# Mutating a minibinder against a FAS1-like dehydratase domain

The target is a FAS1-like dehydratase domain-containing protein from Betaproteobacteria.

Target sequence: MALDRSRIGYCLPAFTVTVEPAALAAFAEAIGDPDPACREIAPPTFMKVLEGQDNSSRRIMEALGADLKRILHAEQQFEYVAPIRAGMKVSVARCVADIYDRREGQLEFALIETTFADEEAGVLGRSRQLVLVRNPPRSDEA

Starting binder: MKRFRVNIRLVPDGDRVILTLEAYDPERDEWKVVHRKTLPLSALGLPNFEKVFPREAGRVVRWP

Predicted complex (target, then binder):
Amino acid sequence: MALDRSRIGYCLPAFTVTVEPAALAAFAEAIGDPDPACREIAPPTFMKVLEGQDNSSRRIMEALGADLKRILHAEQQFEYVAPIRAGMKVSVARCVADIYDRREGQLEFALIETTFADEEAGVLGRSRQLVLVRNPPRSDEA
Amino acid sequence: MKRFRVNIRLVPDGDRVILTLEAYDPERDEWKVVHRKTLPLSALGLPNFEKVFPREAGRVVRWP
């Protein structure tokens, strides 16, 4: 068993990231989007940059008992209620929403939900990340 | 602004990625697919979506 099911419901301490205009400019360049609006309103995938801050991807995978080198990313969802704008101080709260298995434990999944909020605007949106670990079949059952 | 979400899914037994843009329909209380694109995993470069994913997903969805 690679994943620790007792961690369902576990949340990292929330952290805050200021959306710097320079970070948006760098992101726009990396994705090849020349639109000047990308310096004011974060492109939808910028949530991935925000959620990874504070070494949080390593910290949440360690809480799961998972080795980052052996995790596969099966799905990523970004859901928006309001845009993320330059200058916002965004609260980032990452939680393990679910852990489950398929094929008698050969495939283990963890669902990580990240909530993005601004003090004035409230919830901006959510990211959902589904990760997968593959385990060998149990040989004592064959 | 309409509520929307972007889904990125690795096809489990293949080397492809499915990008899906959905918009919320409040009258029906359901999410509707408005765009879908399939890319080879090699187009993303790595299984690590953090390095290649923002580039392709940024092209699919723009803010007004």

All structures and binding effects here are model predictions, and experiments might show otherwise.

## Glycine 45 to arginine, arginine 55 to isoleucine

The starting binder has no reliable pose, so neither its loop residue Gly45 nor its helix residue Arg55 has defined contacts. What does mutating both do?

Prediction: The effect on binding is strongly positive, and this mutant becomes the working design. Arg45 hydrogen-bonds to the backbone of target Lys69, while Ile55 rests against target Ala30 and Ile31. That nonpolar patch plausibly suits isoleucine better than a charged side chain, though either mutation could drive the gain.

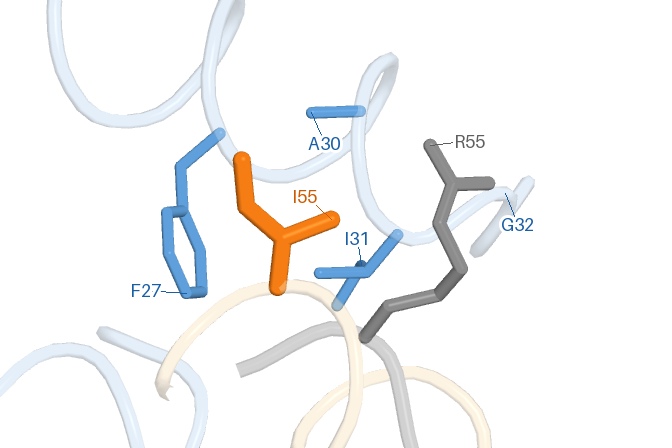
Arginine 55 to isoleucine, with the old side chain gray, the new one orange, and target Phe27, Ala30, Ile31 and Gly32 blue. These views use one predicted model apiece and draw its polar contacts as dashes; some don't hold up in repeat predictions, and the text doesn't count them.

## Phenylalanine 4 to tyrosine, valine 61 to lysine

Phe4, in the binder's first strand, lies against target Pro44 and Tyr80, pairing backbones with the latter. Loop residue Val61 also touches Pro44. How do more polar replacements fare?

Prediction: They are expected to hurt binding. The pose shifts, Tyr4 keeps only its backbone bond, and Lys61 meets target Asp35. Both leave Pro44, which suggests that this surface prefers nonpolar partners.

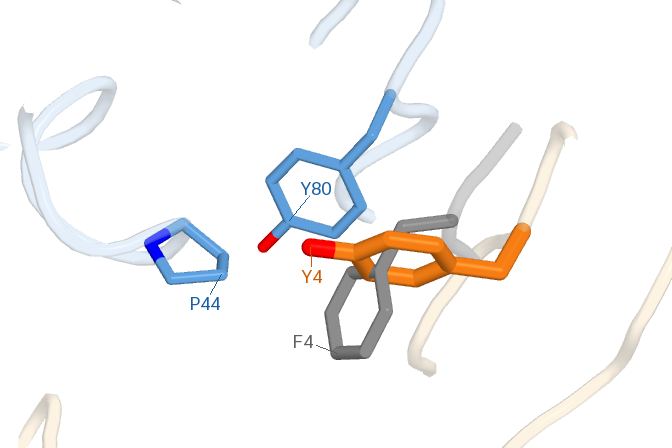
Phenylalanine 4 to tyrosine, beside target Pro44 and Tyr80.

## Leucine 41 to valine, phenylalanine 53 to asparagine

The binder's loop residue Leu41 has no lasting target contact, whereas helix residue Phe53 leans on target Gln76 and Phe78. What if both shrink?

Prediction: The mutant is predicted to impair binding. Neither new residue holds the target, and the pose moves. Asparagine is probably too small and polar to cover Phe78, although Val41 may contribute.

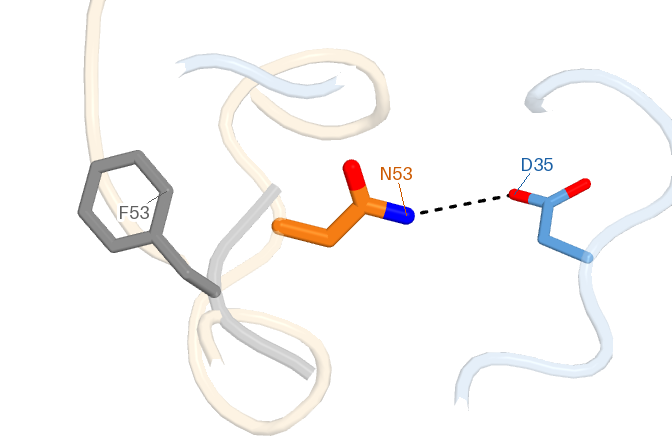
Phenylalanine 53 to asparagine near target Asp35, with the old binder overlaid on the new pose.

## Arginine 5 to isoleucine, leucine 10 to valine

In the binder's first strand, Arg5 touches target Glu79, while Leu10 contacts target His73 and Ala74 and pairs with the Ala74 backbone. Do beta-branched replacements matter?

Prediction: Predicted binding barely changes, so the working design stays. Ile5 touches target Gln77 and Glu79; Val10 loses His73 but retains its hold on Ala74. Both residues suit strands, which may explain the tolerance.

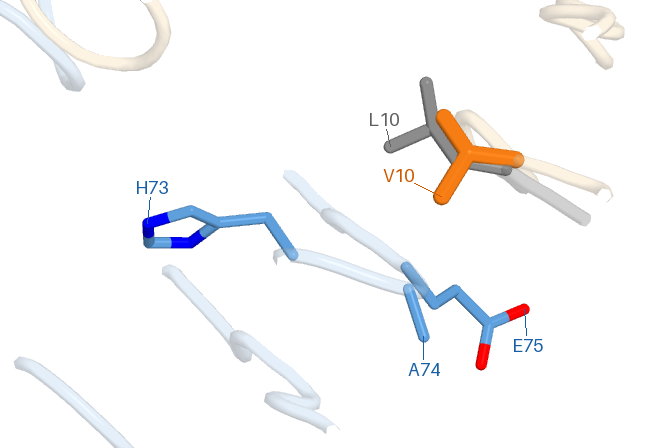
Leucine 10 to valine, beside target His73, Ala74 and Glu75.

## Phenylalanine 53 to leucine, arginine 62 to lysine

Binder Phe53 covers target Gln76 and Phe78. Loop residue Arg62 forms a salt bridge with target Asp33 and a hydrogen bond to the target's Ile31 backbone. What follows from these conservative mutations?

Prediction: The pair is predicted to improve binding and is carried forward. Leu53 keeps both partners, Lys62 keeps only the salt bridge, and binder Trp63 reaches target Pro83. Leucine seems to supply the nonpolar bulk that asparagine lacks, but neither mutation is tested alone.

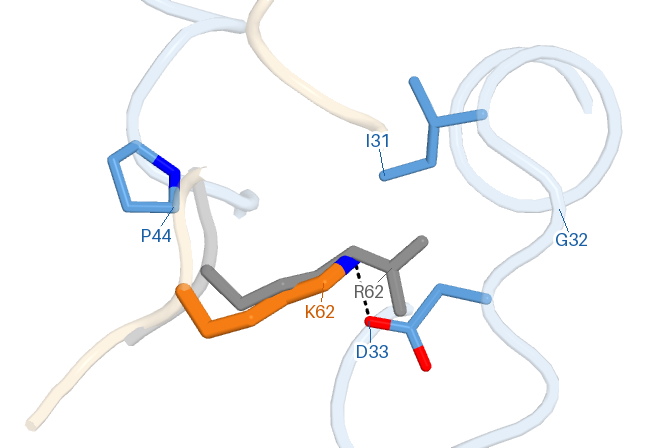
Arginine 62 to lysine, with target Ile31, Gly32, Asp33 and Pro44.

## Phenylalanine 49 to methionine, lysine 62 to glutamate

The binder's helix residue Phe49 sits against target Lys48 and His73, and Lys62 pairs with target Asp33. What happens with a flexible chain at 49 and the opposite charge at 62?

Prediction: The effect on binding is strongly negative. Both positions lose their contacts, and the pose shifts. Methionine lacks the ring's flat surface, and Asp33 would repel glutamate; either could account for the damage.

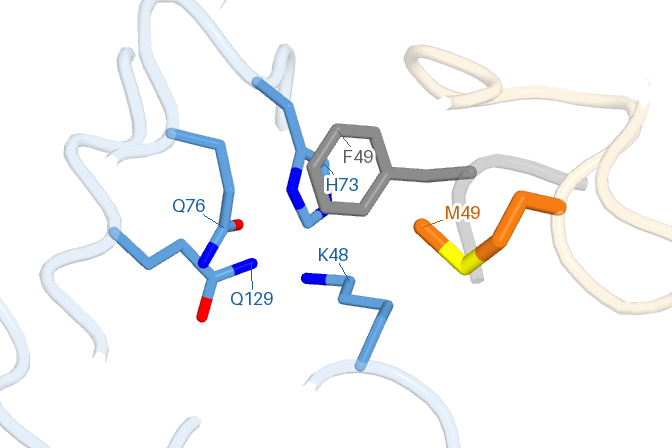
Phenylalanine 49 to methionine, with target Lys48, His73, Gln76 and Gln129.

## Methionine 1 to isoleucine, valine 6 to alanine

The binder's terminal Met1 touches target Val81, Ala82 and Pro83. Strand residue Val6 meets target Phe78 through both backbone and side chain. How does this mutant compare?

Prediction: It is expected to hurt binding. Ile1 loses Val81, Ala6 retains only backbone pairing, and binder Leu53 also leaves Phe78. Reduced nonpolar cover for that ring is a likely contributor.

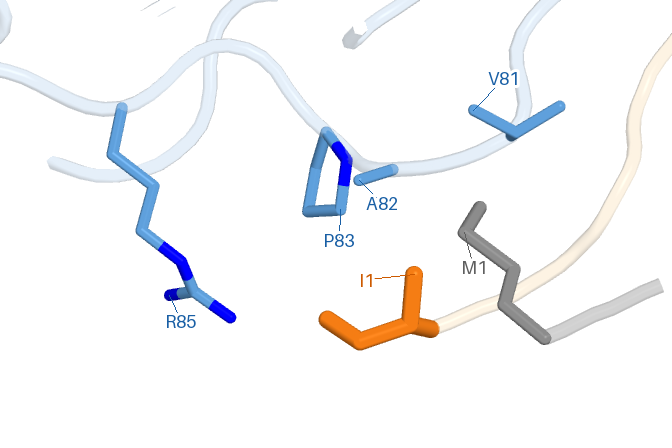
Methionine 1 to isoleucine, beside target Val81, Ala82, Pro83 and Arg85.

## Asparagine 7 to aspartate, leucine 10 to glycine

Along the binder's strand, Asn7 touches target Glu75 and Gln77, and Leu10 pairs with the backbone of target Ala74. What do an acid and a glycine do here?

Prediction: The effect on binding is negative. Asp7 puts a like charge beside Glu75, Gly10 lets go of Ala74, and binder Phe4 loses its backbone bond to target Tyr80. Repulsion and glycine's flexibility may both loosen the strand pairing.

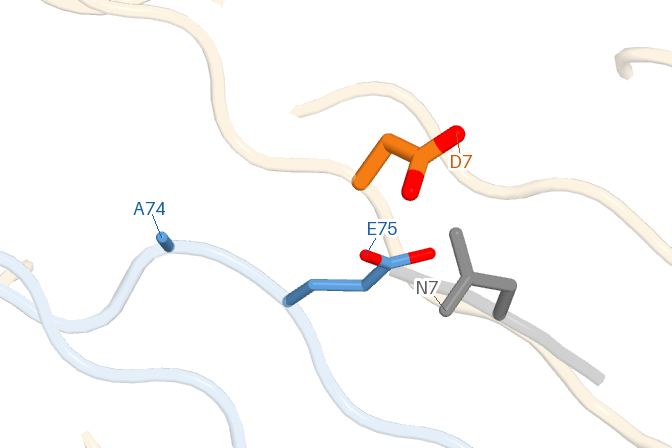
Asparagine 7 to aspartate near target Ala74 and Glu75, with the old binder overlaid on the new pose.

## Asparagine 7 to arginine, isoleucine 8 to valine

Binder Asn7 faces target Glu75 and Gln77. Its neighbor Ile8 pairs backbones with target Gln76 and touches target Phe78. Does a positive charge beside a smaller branch change anything?

Prediction: The effect on binding is roughly neutral, and neither mutation is kept. Arg7 touches the same residues without forming a salt bridge. Val8 loses Phe78 but preserves the backbone bond, perhaps the more important contact.

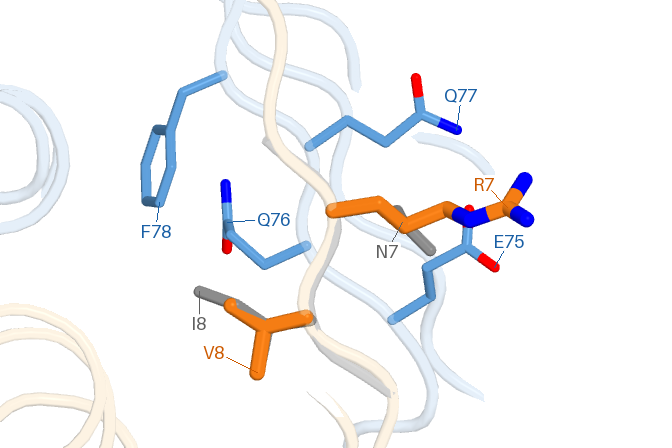
Asparagine 7 to arginine and isoleucine 8 to valine, along target Glu75, Gln76, Gln77 and Phe78.

## Glycine 58 to proline

Gly58, in the binder's helix, only grazes target Ile31 and Thr45. What does proline do there?

Prediction: This single mutation is predicted to impair binding severely. Pro58 just brushes Ile31, while binder Arg45 loses target Lys69 and Leu72, and binder Ile8 loses target Phe78. Proline cannot donate a helical hydrogen bond, so distortion may spread to distant contacts.

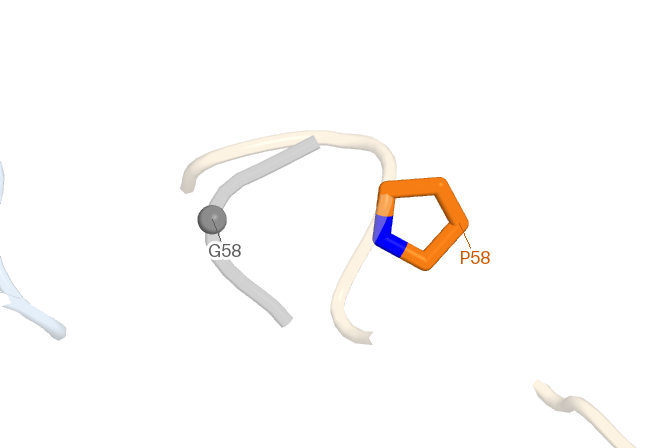
Glycine 58 to proline, with the old binder overlaid on the new pose and no target residue close enough to draw.

## Arginine 3 to valine

Just before the binder's first strand, Arg3 forms a salt bridge with target Glu79 and touches target Val81. How much does its charge matter?

Prediction: Binding is expected to stay about the same, and Arg3 remains. Val3 simply rests against Glu79. The salt bridge may be worth little because water competes for both charges.

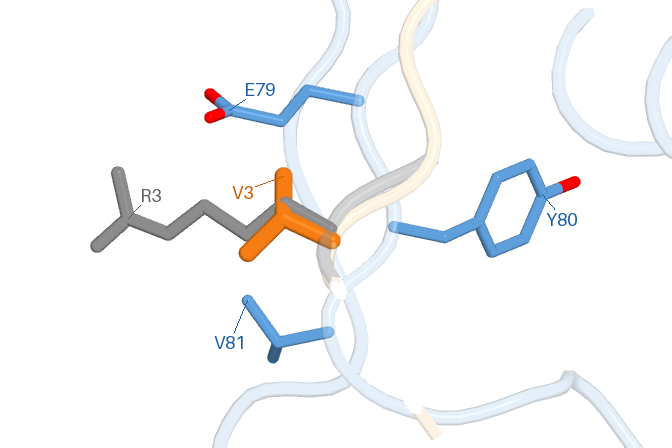
Arginine 3 to valine, beside target Glu79, Tyr80 and Val81.

## Leucine 10 to methionine, arginine 45 to glutamine

Binder Leu10 pairs with target Ala74. Binder Arg45 bonds to the target's Lys69 backbone and touches its Leu72. What do methionine and glutamine offer?

Prediction: They make no clear difference to predicted binding and are not adopted. Met10 keeps the pairing and packs against target Ala74 and Glu75. Gln45 loses Leu72 but still bonds to Lys69, suggesting that this bond needs no positive charge.

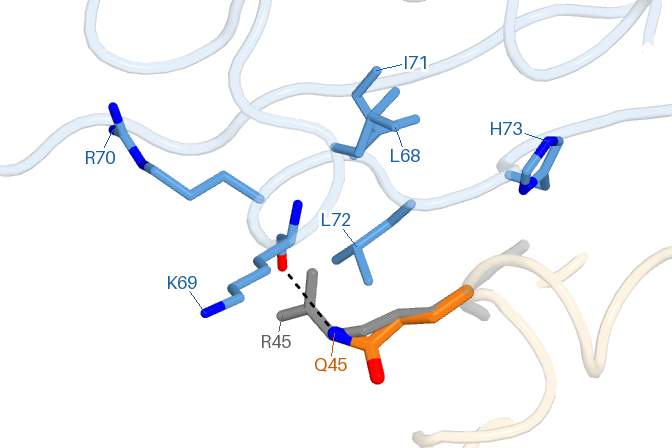
Arginine 45 to glutamine, beside the target stretch from Leu68 to His73.

## Asparagine 7 to arginine, phenylalanine 49 to tyrosine

Binder Asn7 contacts target Glu75 and Gln77, and binder Phe49 contacts target Lys48 and His73. What comes of combining arginine with a ring hydroxyl?

Prediction: The combination is expected to help binding and becomes the working design. Both positions keep their partners, and Tyr49 adds hydrogen bonds to target His73 and Gln76. Since Arg7 gives no gain alongside Val8, tyrosine is the likelier cause, though it is not isolated.

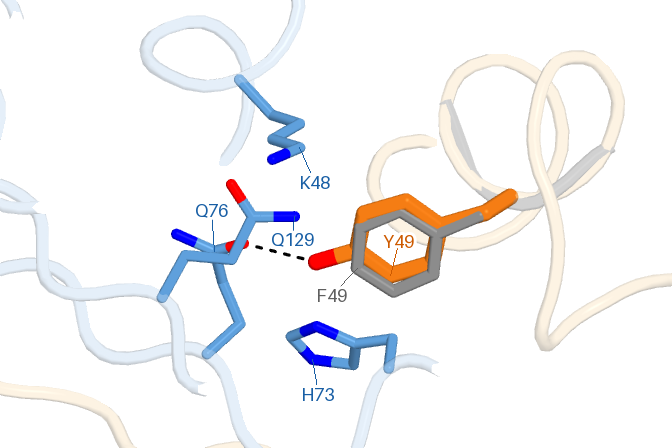
Phenylalanine 49 to tyrosine, with target Lys48, His73, Gln76 and Gln129.

## Alanine 43 to leucine

Ala43, in a binder loop, makes no persistent contact with the target. Does a larger side chain matter?

Prediction: The effect on binding is positive, and Leu43 is kept. It makes no steady contact either. Elsewhere, binder Val61 gains target Thr45, while binder Leu53 loses target Phe78. The contacts do not explain the gain; leucine might steady the binder's own loop.

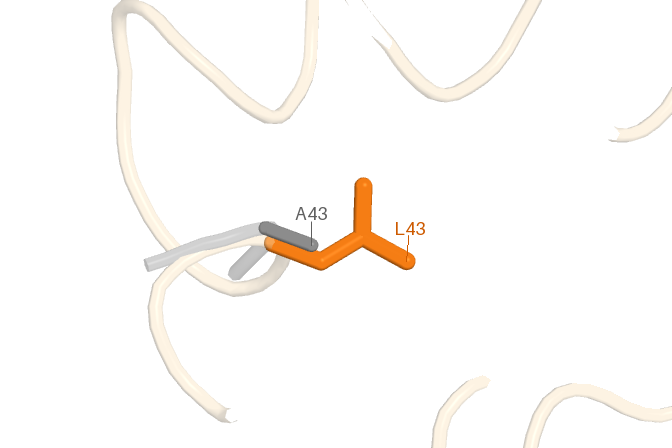
Alanine 43 to leucine, with no target residue close enough to draw.

## Isoleucine 8 to valine, valine 61 to leucine

Binder Ile8 now contacts only the backbone of target Gln76, while binder Val61 rests on target Pro44 and Thr45. What happens when one shrinks and the other grows?

Prediction: This mutant is predicted to improve binding and replaces the working design. Val8 keeps its backbone bond, and Leu61 only skims its partners. Binder Arg5 gains a hydrogen bond to target Gln77, and binder Leu10 packs against target His73 and Ala74. The strand may sit better, but the credit cannot be divided.

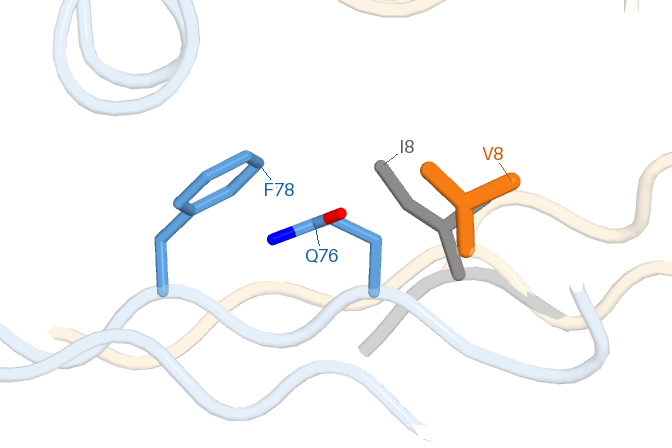
Isoleucine 8 to valine, beside target Gln76 and Phe78.

## Arginine 3 to leucine

Binder Arg3 still forms its salt bridge with target Glu79 and touches target Val81. How does leucine compare?

Prediction: The effect on binding is negligible, so the working design stands. Like valine, Leu3 merely touches Glu79, again suggesting a dispensable salt bridge.

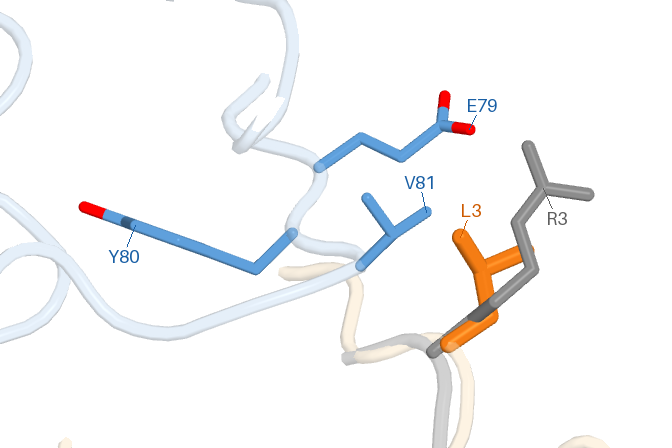
Arginine 3 to leucine, beside target Glu79, Tyr80 and Val81.

## What this target wants from a binder

The best design carries Arg7, Val8, Leu43, Arg45, Tyr49, Leu53, Ile55, Leu61 and Lys62. Its modelled interface is confident, and it is predicted to bind far better than the start.

Final binder: MKRFRVRVRLVPDGDRVILTLEAYDPERDEWKVVHRKTLPLSLLRLPNYEKVLPIEAGRVLKWP

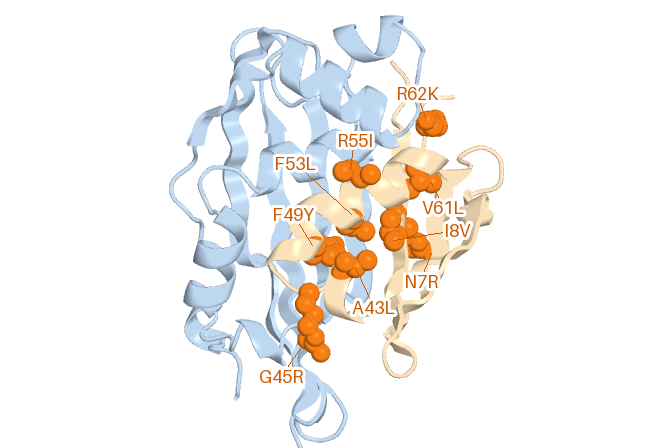
The final complex, with the target pale blue, the binder pale orange, and side chains that differ from the start as orange spheres.

The predictions favor a binder strand whose positions 4, 6, 8 and 10 pair with the backbones of target Tyr80, Phe78, Gln76 and Ala74. Phenylalanine suits position 4 and valine suits 6 and 8, while 10 accepts several nonpolar side chains. Position 3 tolerates losing its charge.

On the binder's helix, they favor tyrosine at 49 against target Lys48, His73 and Gln76, leucine at 53, and Pro54 and Ile55 on the nonpolar patch around target Phe27. In its loops, they favor leucine at 43, a hydrogen-bond donor at 45, and a nonpolar residue at 61 near Trp63, which covers target Pro44.

The clearest thing to avoid is proline at binder position 58. Paired mutations also argue, less directly, against acids at 7 or 62, glycine at 10, losing the ring at 49, and shrinking or adding polarity to the side chains facing target Pro44 and Phe78.